# One Phenylalanine and Its Acidic Neighbours: Reading a Minibinder Interface

The landmark of this site is a phenylalanine in a target loop, a broad aromatic surface that a binder can cover. Around it lie several acidic residues, which favour positive charge, and a stretch of small and greasy loop residues. The target is a DUF6950 domain-containing protein from Enterobacteriaceae, and the binder is a 91-residue helical minibinder. Nothing here has been tested at the bench: the structures and the effects are all computed.

Target sequence: MFKKQAQLTDYINSLIGKPLQYGIVDCNIATLKVVDILFDTDYHDKIFQKYTDAKSGYALAKKEIGYTNAVDFLKKYYQETDIPSDGGLTIKKIKAGRLNEYHIGIVYSGFVLALKDGVFQMVPLFDTEYDLLLGVK

Starting binder sequence: SKRKRRRKAFALLMYILDNDEELARKVRELAESELSPEEKIKRLKEIMEEAVKVIERDMPEKAKKFAKDIKEALENPELIAQFARALGIPV

Structure prediction before any mutation:
Amino acid sequence: MFKKQAQLTDYINSLIGKPLQYGIVDCNIATLKVVDILFDTDYHDKIFQKYTDAKSGYALAKKEIGYTNAVDFLKKYYQETDIPSDGGLTIKKIKAGRLNEYHIGIVYSGFVLALKDGVFQMVPLFDTEYDLLLGVK
Amino acid sequence: SKRKRRRKAFALLMYILDNDEELARKVRELAESELSPEEKIKRLKEIMEEAVKVIERDMPEKAKKFAKDIKEALENPELIAQFARALGIPV
Repeated sequence: MFKKQAQLTDYINSLIGKPLQYGIVDCNIATLKVVDILFDTDYHDKIFQKYTDAKSGYALAKKEIGYTNAVDFLKKYYQETDIPSDGGLTIKKIKAGRLNEYHIGIVYSGFVLALKDGVFQMVPLFDTEYDLLLGVK
Repeated sequence: SKRKRRRKAFALLMYILDNDEELARKVRELAESELSPEEKIKRLKEIMEEAVKVIERDMPEKAKKFAKDIKEALENPELIAQFARALGIPV
């Protein structure tokens, strides 16, 4: 328990202030790393540094992980809840043409780490709008 | 909506439990204790009641309204158990 919390804290801190960089520092890479830390999986490294744009990232995640819908994938590990927890996730549904895109934030200590204005930032959860909150089962 | 209001109340509660030094210490000590799950739930309820007092005493008027939503949640032991698990308290 202390090792997972320390790993989560260290990872979140490493992202604060970082600009978006597909395949390195993006919402899906970050989300998969959090899943790996909390649930002892190895998803992150299967796609890390292996794509440079959103389209190729989606294709790679589908091929390597079976990751076609982020919410369906994440519900294997998380449950829908109104109670925030460290390493939980905020999900905001965004329409982008014909695809359902999700803006995913990582909950930590009353804040959400999320992409804002091209940079990963900590925003108070109280001030964050989302459609779905996912918490550890 | 009612759900959005409840979400804000719970976000405020968790923020206080992590950022008020005395309450955060109590949560950590409770998580590390050898107390039974039932006693941990009882003690967490007391810590959360302290957090409500912090809200009612120290926070802006717009935030004080969420104290009611937290108080309502504290009447449900199953919900307190969910808060405990979210805080890393074994129950």

The phenylalanine is target F126. In the starting design, binder residues K8, A11 and L12 on helix 1 and F66 on helix 4 rest against it. R3, R6 and R7 reach the target's acids E80 and D82, and K4 pairs with E129. Helix 5 adds Q82 and F83, which lie against target I83.

## Around F2 and F126

What happens if E32L and L79K are made together? Binder E32, on helix 2, lies against target F2, while L79, on helix 5, only grazes target I83.

The pair is expected to hurt, so the starting design remains the current lead. L32 still covers F2, and K79 still only grazes I83. Elsewhere, M14 gains contact with target G110, while F10 loses its contact with D82. These small shifts don't clearly explain the result.

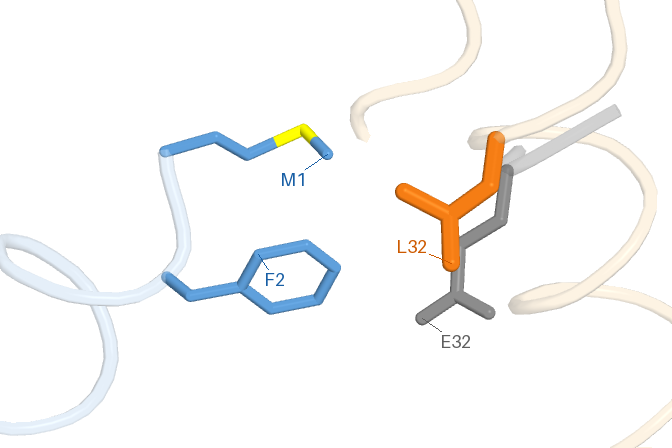
E32L in close-up, with the old side chain in gray, the new one in orange and target residues M1 and F2 in blue. Dashes in these pictures mark polar contacts in a single prediction; the text counts only contacts that most of the models share.

Could an aromatic residue serve better beside F126? The next design combines K8Y with N19H. K8 lies along F126 and its side chain hydrogen-bonds to that residue's backbone; N19, further along helix 1, has only slight contact with target S109.

The modelled interface deteriorates badly, and the lead is unchanged. Neither new side chain is placed with any confidence, so there are no reliable new contacts to read. Tyrosine lacks lysine's positive charge, which may matter near the acidic E129, but N19H could also be to blame.

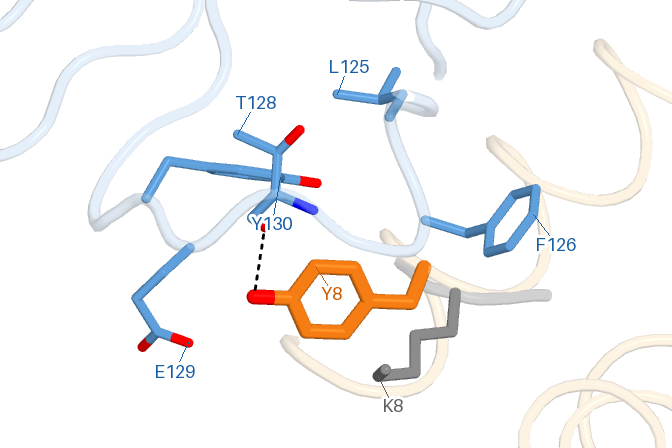
K8Y in close-up, with target residues L125, F126, T128, E129 and Y130.

## The S109 loop and the acidic edge

Binder D18 sits against target S109 with its negative charge close to another, target D86. Its neighbour N19 barely meets S109. What do D18K and N19Q do together?

This design is expected to be a stronger binder, and it becomes the current lead. K18 now forms a salt bridge with D86 and keeps its contact with S109. Q19 hydrogen-bonds to both the backbone and the side chain of S109 and reaches F111, while Y15 gains G110. Replacing a repulsion with an attraction probably helps, though the pair doesn't reveal how much Q19 adds.

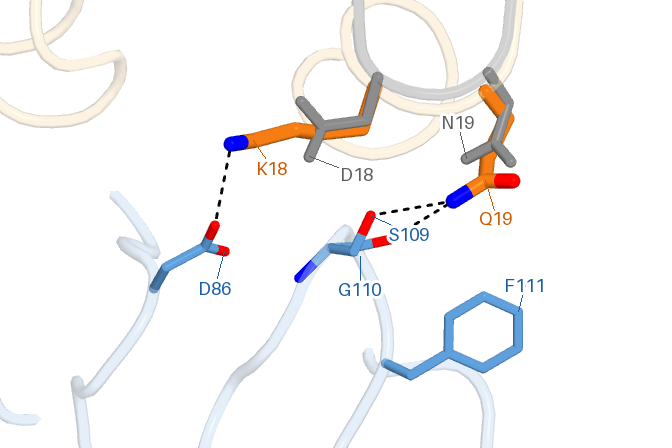
D18K and N19Q in close-up, with target residues D86, S109, G110 and F111.

Now consider R3D with A86K. R3, near the start of helix 1, forms salt bridges with target E80 and D82. A86, on helix 5, lies against target S85.

Together they're expected to hurt a great deal, and the lead stands. D3 keeps only a faint contact with D82. K86 covers I83 and S85, and its side chain hydrogen-bonds to the backbone of V136. Meanwhile R7 loses its salt bridge with D82 and its hydrogen bond to the backbone of D131, and Q19 loses its bond to the S109 side chain. A negative charge at position 3 probably repels the target's acids, but the share due to A86K is unknown.

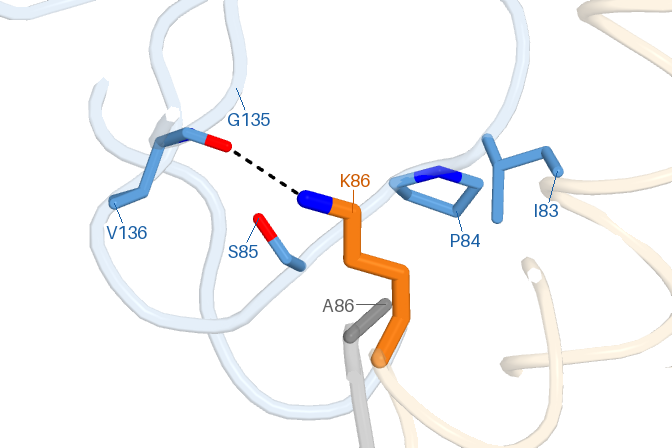
A86K in close-up, with target residues I83, P84, S85, G135 and V136.

## P84 and D86

M14 lies against target P84 from the middle of helix 1. Does M14I, a change from a flexible greasy side chain to a branched one, matter?

It's expected to help, and I14 joins the current lead. The new residue rests on P84 just as the old one did, so the contacts don't show where the gain comes from. A stiffer side chain may simply suit this greasy spot better.

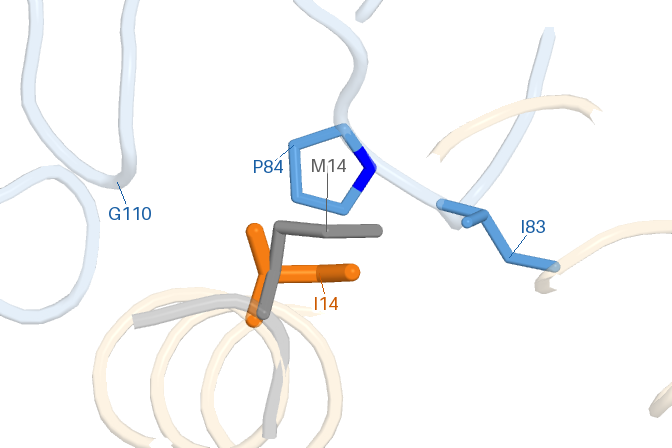
M14I in close-up, with target residues I83, P84 and G110.

How much depends on the lysine at position 18? K18A removes a side chain that pairs with target D86 and covers S109.

Without it, the design is expected to be a far weaker binder, so K18 stays in the lead. A18 barely reaches S109 and has no charge to offer D86. Y15 also loses its contacts with G110 and F111, and F10 loses D82, although R6 gains contact with D82. As this mutation was made alone, the loss can be traced to position 18, most likely to the missing positive charge.

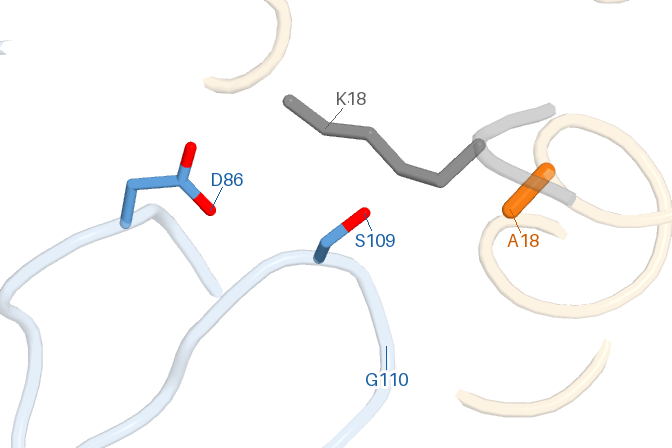
K18A in close-up, with target residues D86, S109 and G110.

## From D82 and Y130 to the F111 surface

R7 lies over target D82 and Y130, and its side chain hydrogen-bonds to the backbone of Y130 and D131. Can the uncharged R7M stand in for it?

The modelled interface holds steady, neither better nor worse, and the lead keeps R7. M7 still covers D82 and Y130 and adds L133, but the hydrogen bonds are gone. Greasy contact may make up for the lost polar ones.

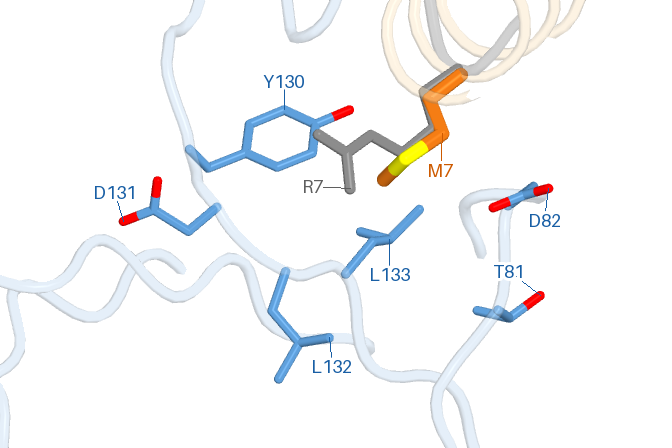
R7M in close-up, with target residues T81, D82, Y130, D131, L132 and L133.

Does the hydroxyl group of Y15 earn its place? Y15F removes it from a ring that lies against target G110, F111 and F126.

Expected binding is essentially unchanged, and Y15 remains in the lead. F15 keeps all three contacts and adds P124. The aromatic ring, rather than the hydroxyl, seems to do most of the work here.

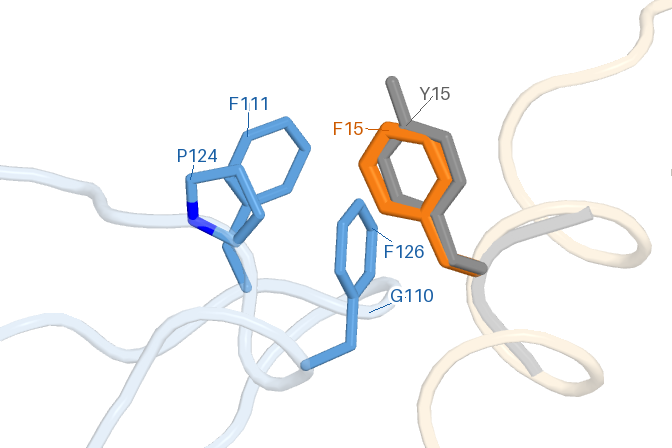
Y15F in close-up, with target residues G110, F111, P124 and F126.

What if the same position becomes histidine while an arginine is replaced too? This design joins R6H to Y15H. R6 forms a salt bridge with target D82, and Y15 has the contacts just described.

Again the prediction barely moves, and the lead isn't replaced. H6 makes no lasting contact with the target. H15 still covers F111 and F126, adds P124, and hydrogen-bonds through its side chain to the backbone of G110. Histidine is also aromatic, which may be why position 15 copes, while nearby arginines may cover for R6.

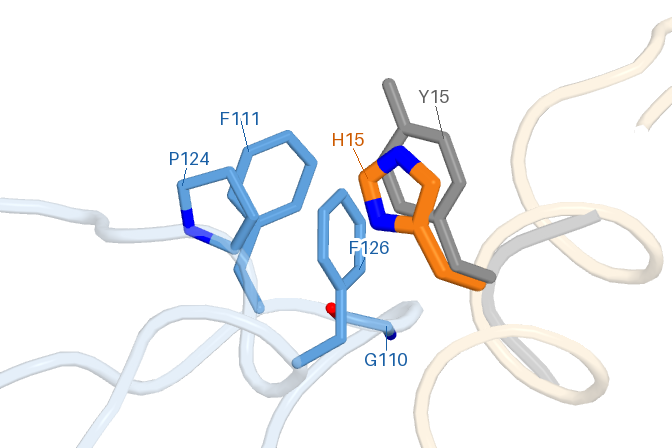
Y15H in close-up, with target residues G110, F111, P124 and F126.

## Behind the interface, and back to its centre

Can residues that don't touch the target change the outcome? L23V on helix 2 and K65E on helix 4 are both at positions without steady target contact.

The pair is expected to help, and both mutations enter the current lead. V23 and E65 remain out of contact themselves. Elsewhere, R3 now lies against E80, Y15 reaches P124, and K62 forms a salt bridge with D127. Why these distant changes would produce those contacts isn't clear, nor is which mutation matters more.

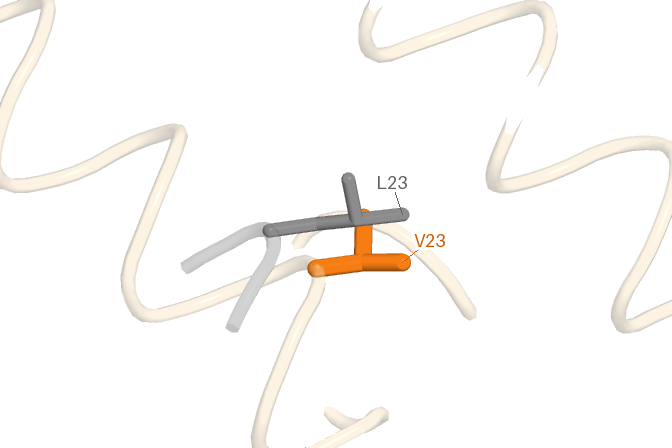
L23V in close-up, where no target residue is near enough to be drawn.

A11 is a small residue against target L125 and F126. Q19 holds S109 through hydrogen bonds to its backbone and side chain, and also touches F111. What follows from A11R with Q19V?

The modelled interface deteriorates sharply, leaving the lead in place. R11 makes plenty of contacts: it lies on L125 and Y130, and its side chain hydrogen-bonds to Y130 and to the backbone of T128. V19 keeps only F111. Meanwhile R3 loses E80 and K62 loses F126. A large side chain at position 11 may disturb its surroundings, but the loss of Q19's hydrogen bonds could contribute.

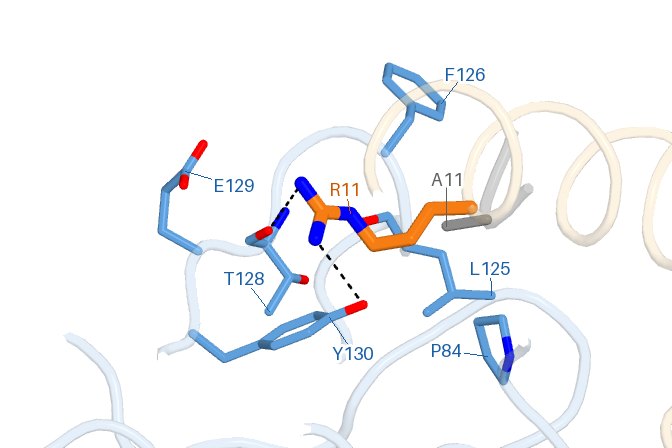
A11R in close-up, with target residues P84, L125, F126, T128, E129 and Y130.

Is arginine special at the acidic edge, or will any positive charge do? R3K and R6K are made together. R3 pairs with target E80 and D82, and R6 pairs with D82.

The design is expected to bind about as well as the lead, which keeps its arginines. K6 retains the salt bridge with D82, whereas K3 has only a light touch on that residue. Keeping positive charge near the acids may be enough.

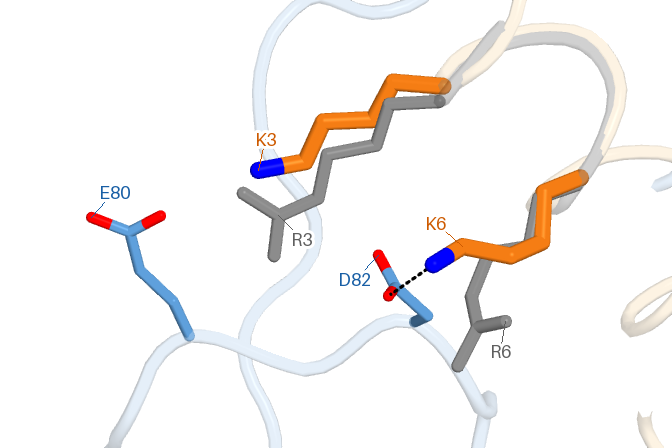
R3K and R6K in close-up, with target residues E80 and D82.

## The S109, D127 and I83 contacts

Q19V returns, this time with K62W. Q19 still has its hydrogen bonds to S109 and its contact with F111; K62 covers target F126 and pairs with D127. How does the exchange turn out?

It's expected to be a weaker binder, and the lead carries on unchanged. V19 only skims S109 and F111. W62 still covers F126 but can't form a salt bridge with D127. K8 gains F126 but loses its salt bridge with E129, and R3 and I14 lose contacts with E80 and I83. Both mutations remove polar partners, a likely cause that can't be divided between them.

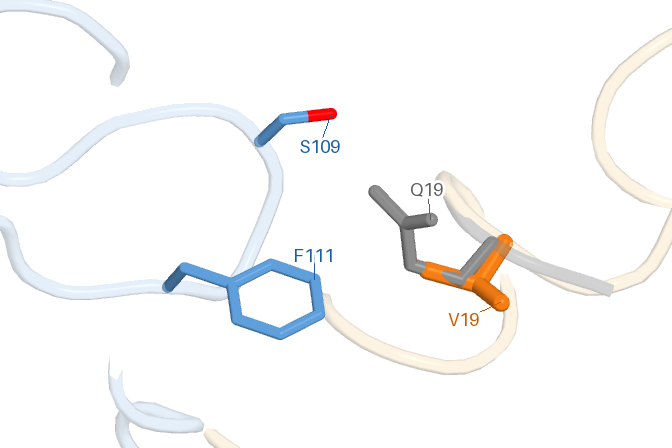
Q19V in close-up, with target residues S109 and F111.

Would a smaller greasy residue do at position 62? K62I is paired with F83L, where F83 lies against target I83 from helix 5.

The expected harm is large, and the lead survives. I62 has little contact with F126 and none of lysine's charge for D127. L83 still covers I83, though I14 loses it; R3 gains contact with D82. The missing charge at position 62 is a plausible cause, but F83L was changed too.

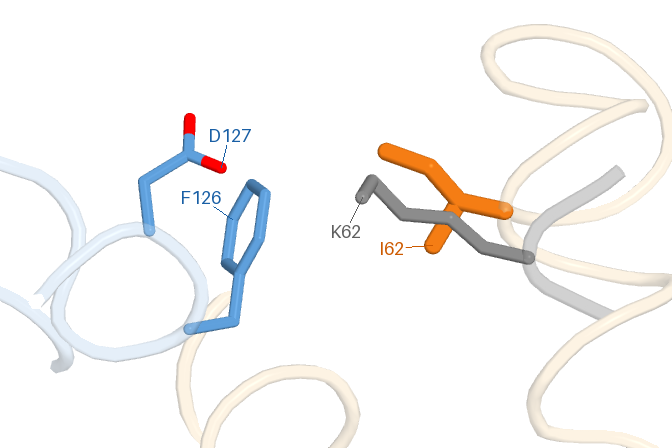
K62I in close-up, with target residues F126 and D127.

How much side chain do positions 3 and 83 need? R3G and F83A strip both back, one from its salt bridges with target E80 and D82, the other from its place against I83.

Little change is expected, and the lead stays put. G3 barely meets D82, while A83 still touches I83. R7 gains L133 and K8 hydrogen-bonds to the backbone of F126, but F10 loses D82 and I14 loses I83. Other positive residues nearby may make up for the missing arginine.

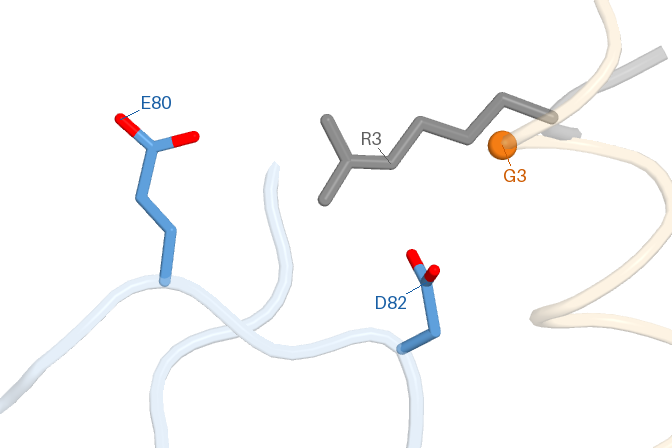
R3G in close-up, with target residues E80 and D82.

Finally for position 11, could a large aromatic residue work beside F126? A11W is made alone, replacing the small side chain against L125 and F126.

The design is expected to be a much weaker binder and isn't carried forward. W11 covers L125 and F126 and even adds P84, and K8 gains F126. Yet R3 loses E80 and K8 loses its salt bridge with E129. Extra contact at this position doesn't pay, perhaps because the bulky ring crowds its surroundings.

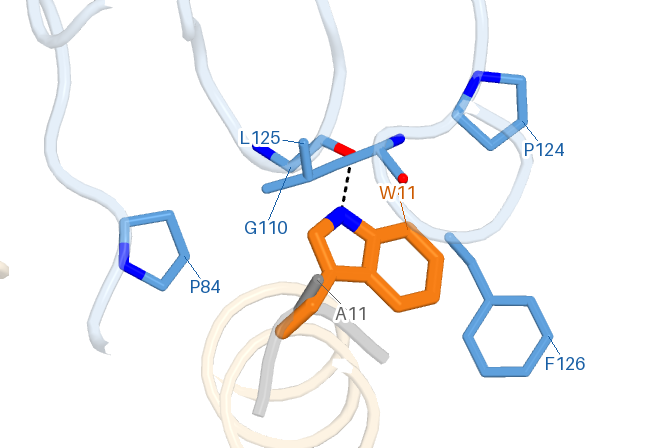
A11W in close-up, with target residues P84, G110, P124, L125 and F126.

## The whole interface

The best design overall carries D18K, N19Q, M14I, L23V and K65E, and is predicted to be a far stronger binder than the starting one.

Best binder sequence: SKRKRRRKAFALLIYILKQDEEVARKVRELAESELSPEEKIKRLKEIMEEAVKVIERDMPEKAKEFAKDIKEALENPELIAQFARALGIPV

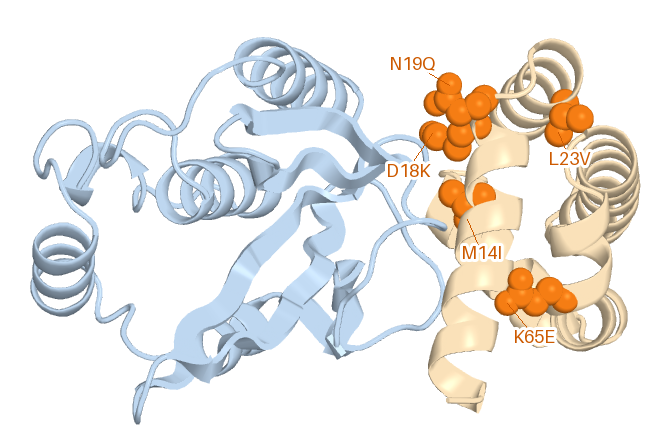
The whole complex, with the target in pale blue, the binder in pale orange and the side chains that differ from the start as orange spheres.

## What this target wants from a binder

The predictions favor helix 1 as the main contact surface, with helices 4 and 5 in support. The clearest need is a positive side chain at position 18, facing target D86: alanine alone is costly there. Position 11 should stay small beside L125 and F126, since tryptophan alone does great harm and arginine does no better in a pair.

Position 14 favors isoleucine over methionine against P84. Position 15 suits an aromatic residue: phenylalanine matches tyrosine, and histidine is tolerated alongside R6H. Glutamine at 19 and lysine at 62 look valuable for their polar contacts with S109 and D127, but their replacements were always tested with other mutations. The same caution applies to keeping lysine at position 8.

The acidic edge is more forgiving. Methionine can replace R7, and changes at positions 3 and 6 are tolerated in the pairs tried, apart from the one that put aspartate at position 3. Position 83 tolerates alanine alongside R3G, so the poor result with F83L may owe more to K62I.

What to avoid, then, is negative charge facing the target's acids, bulk at position 11, and the loss of positive charge at 18. More contacts aren't always better, and changes outside the interface can matter for reasons the contacts don't reveal.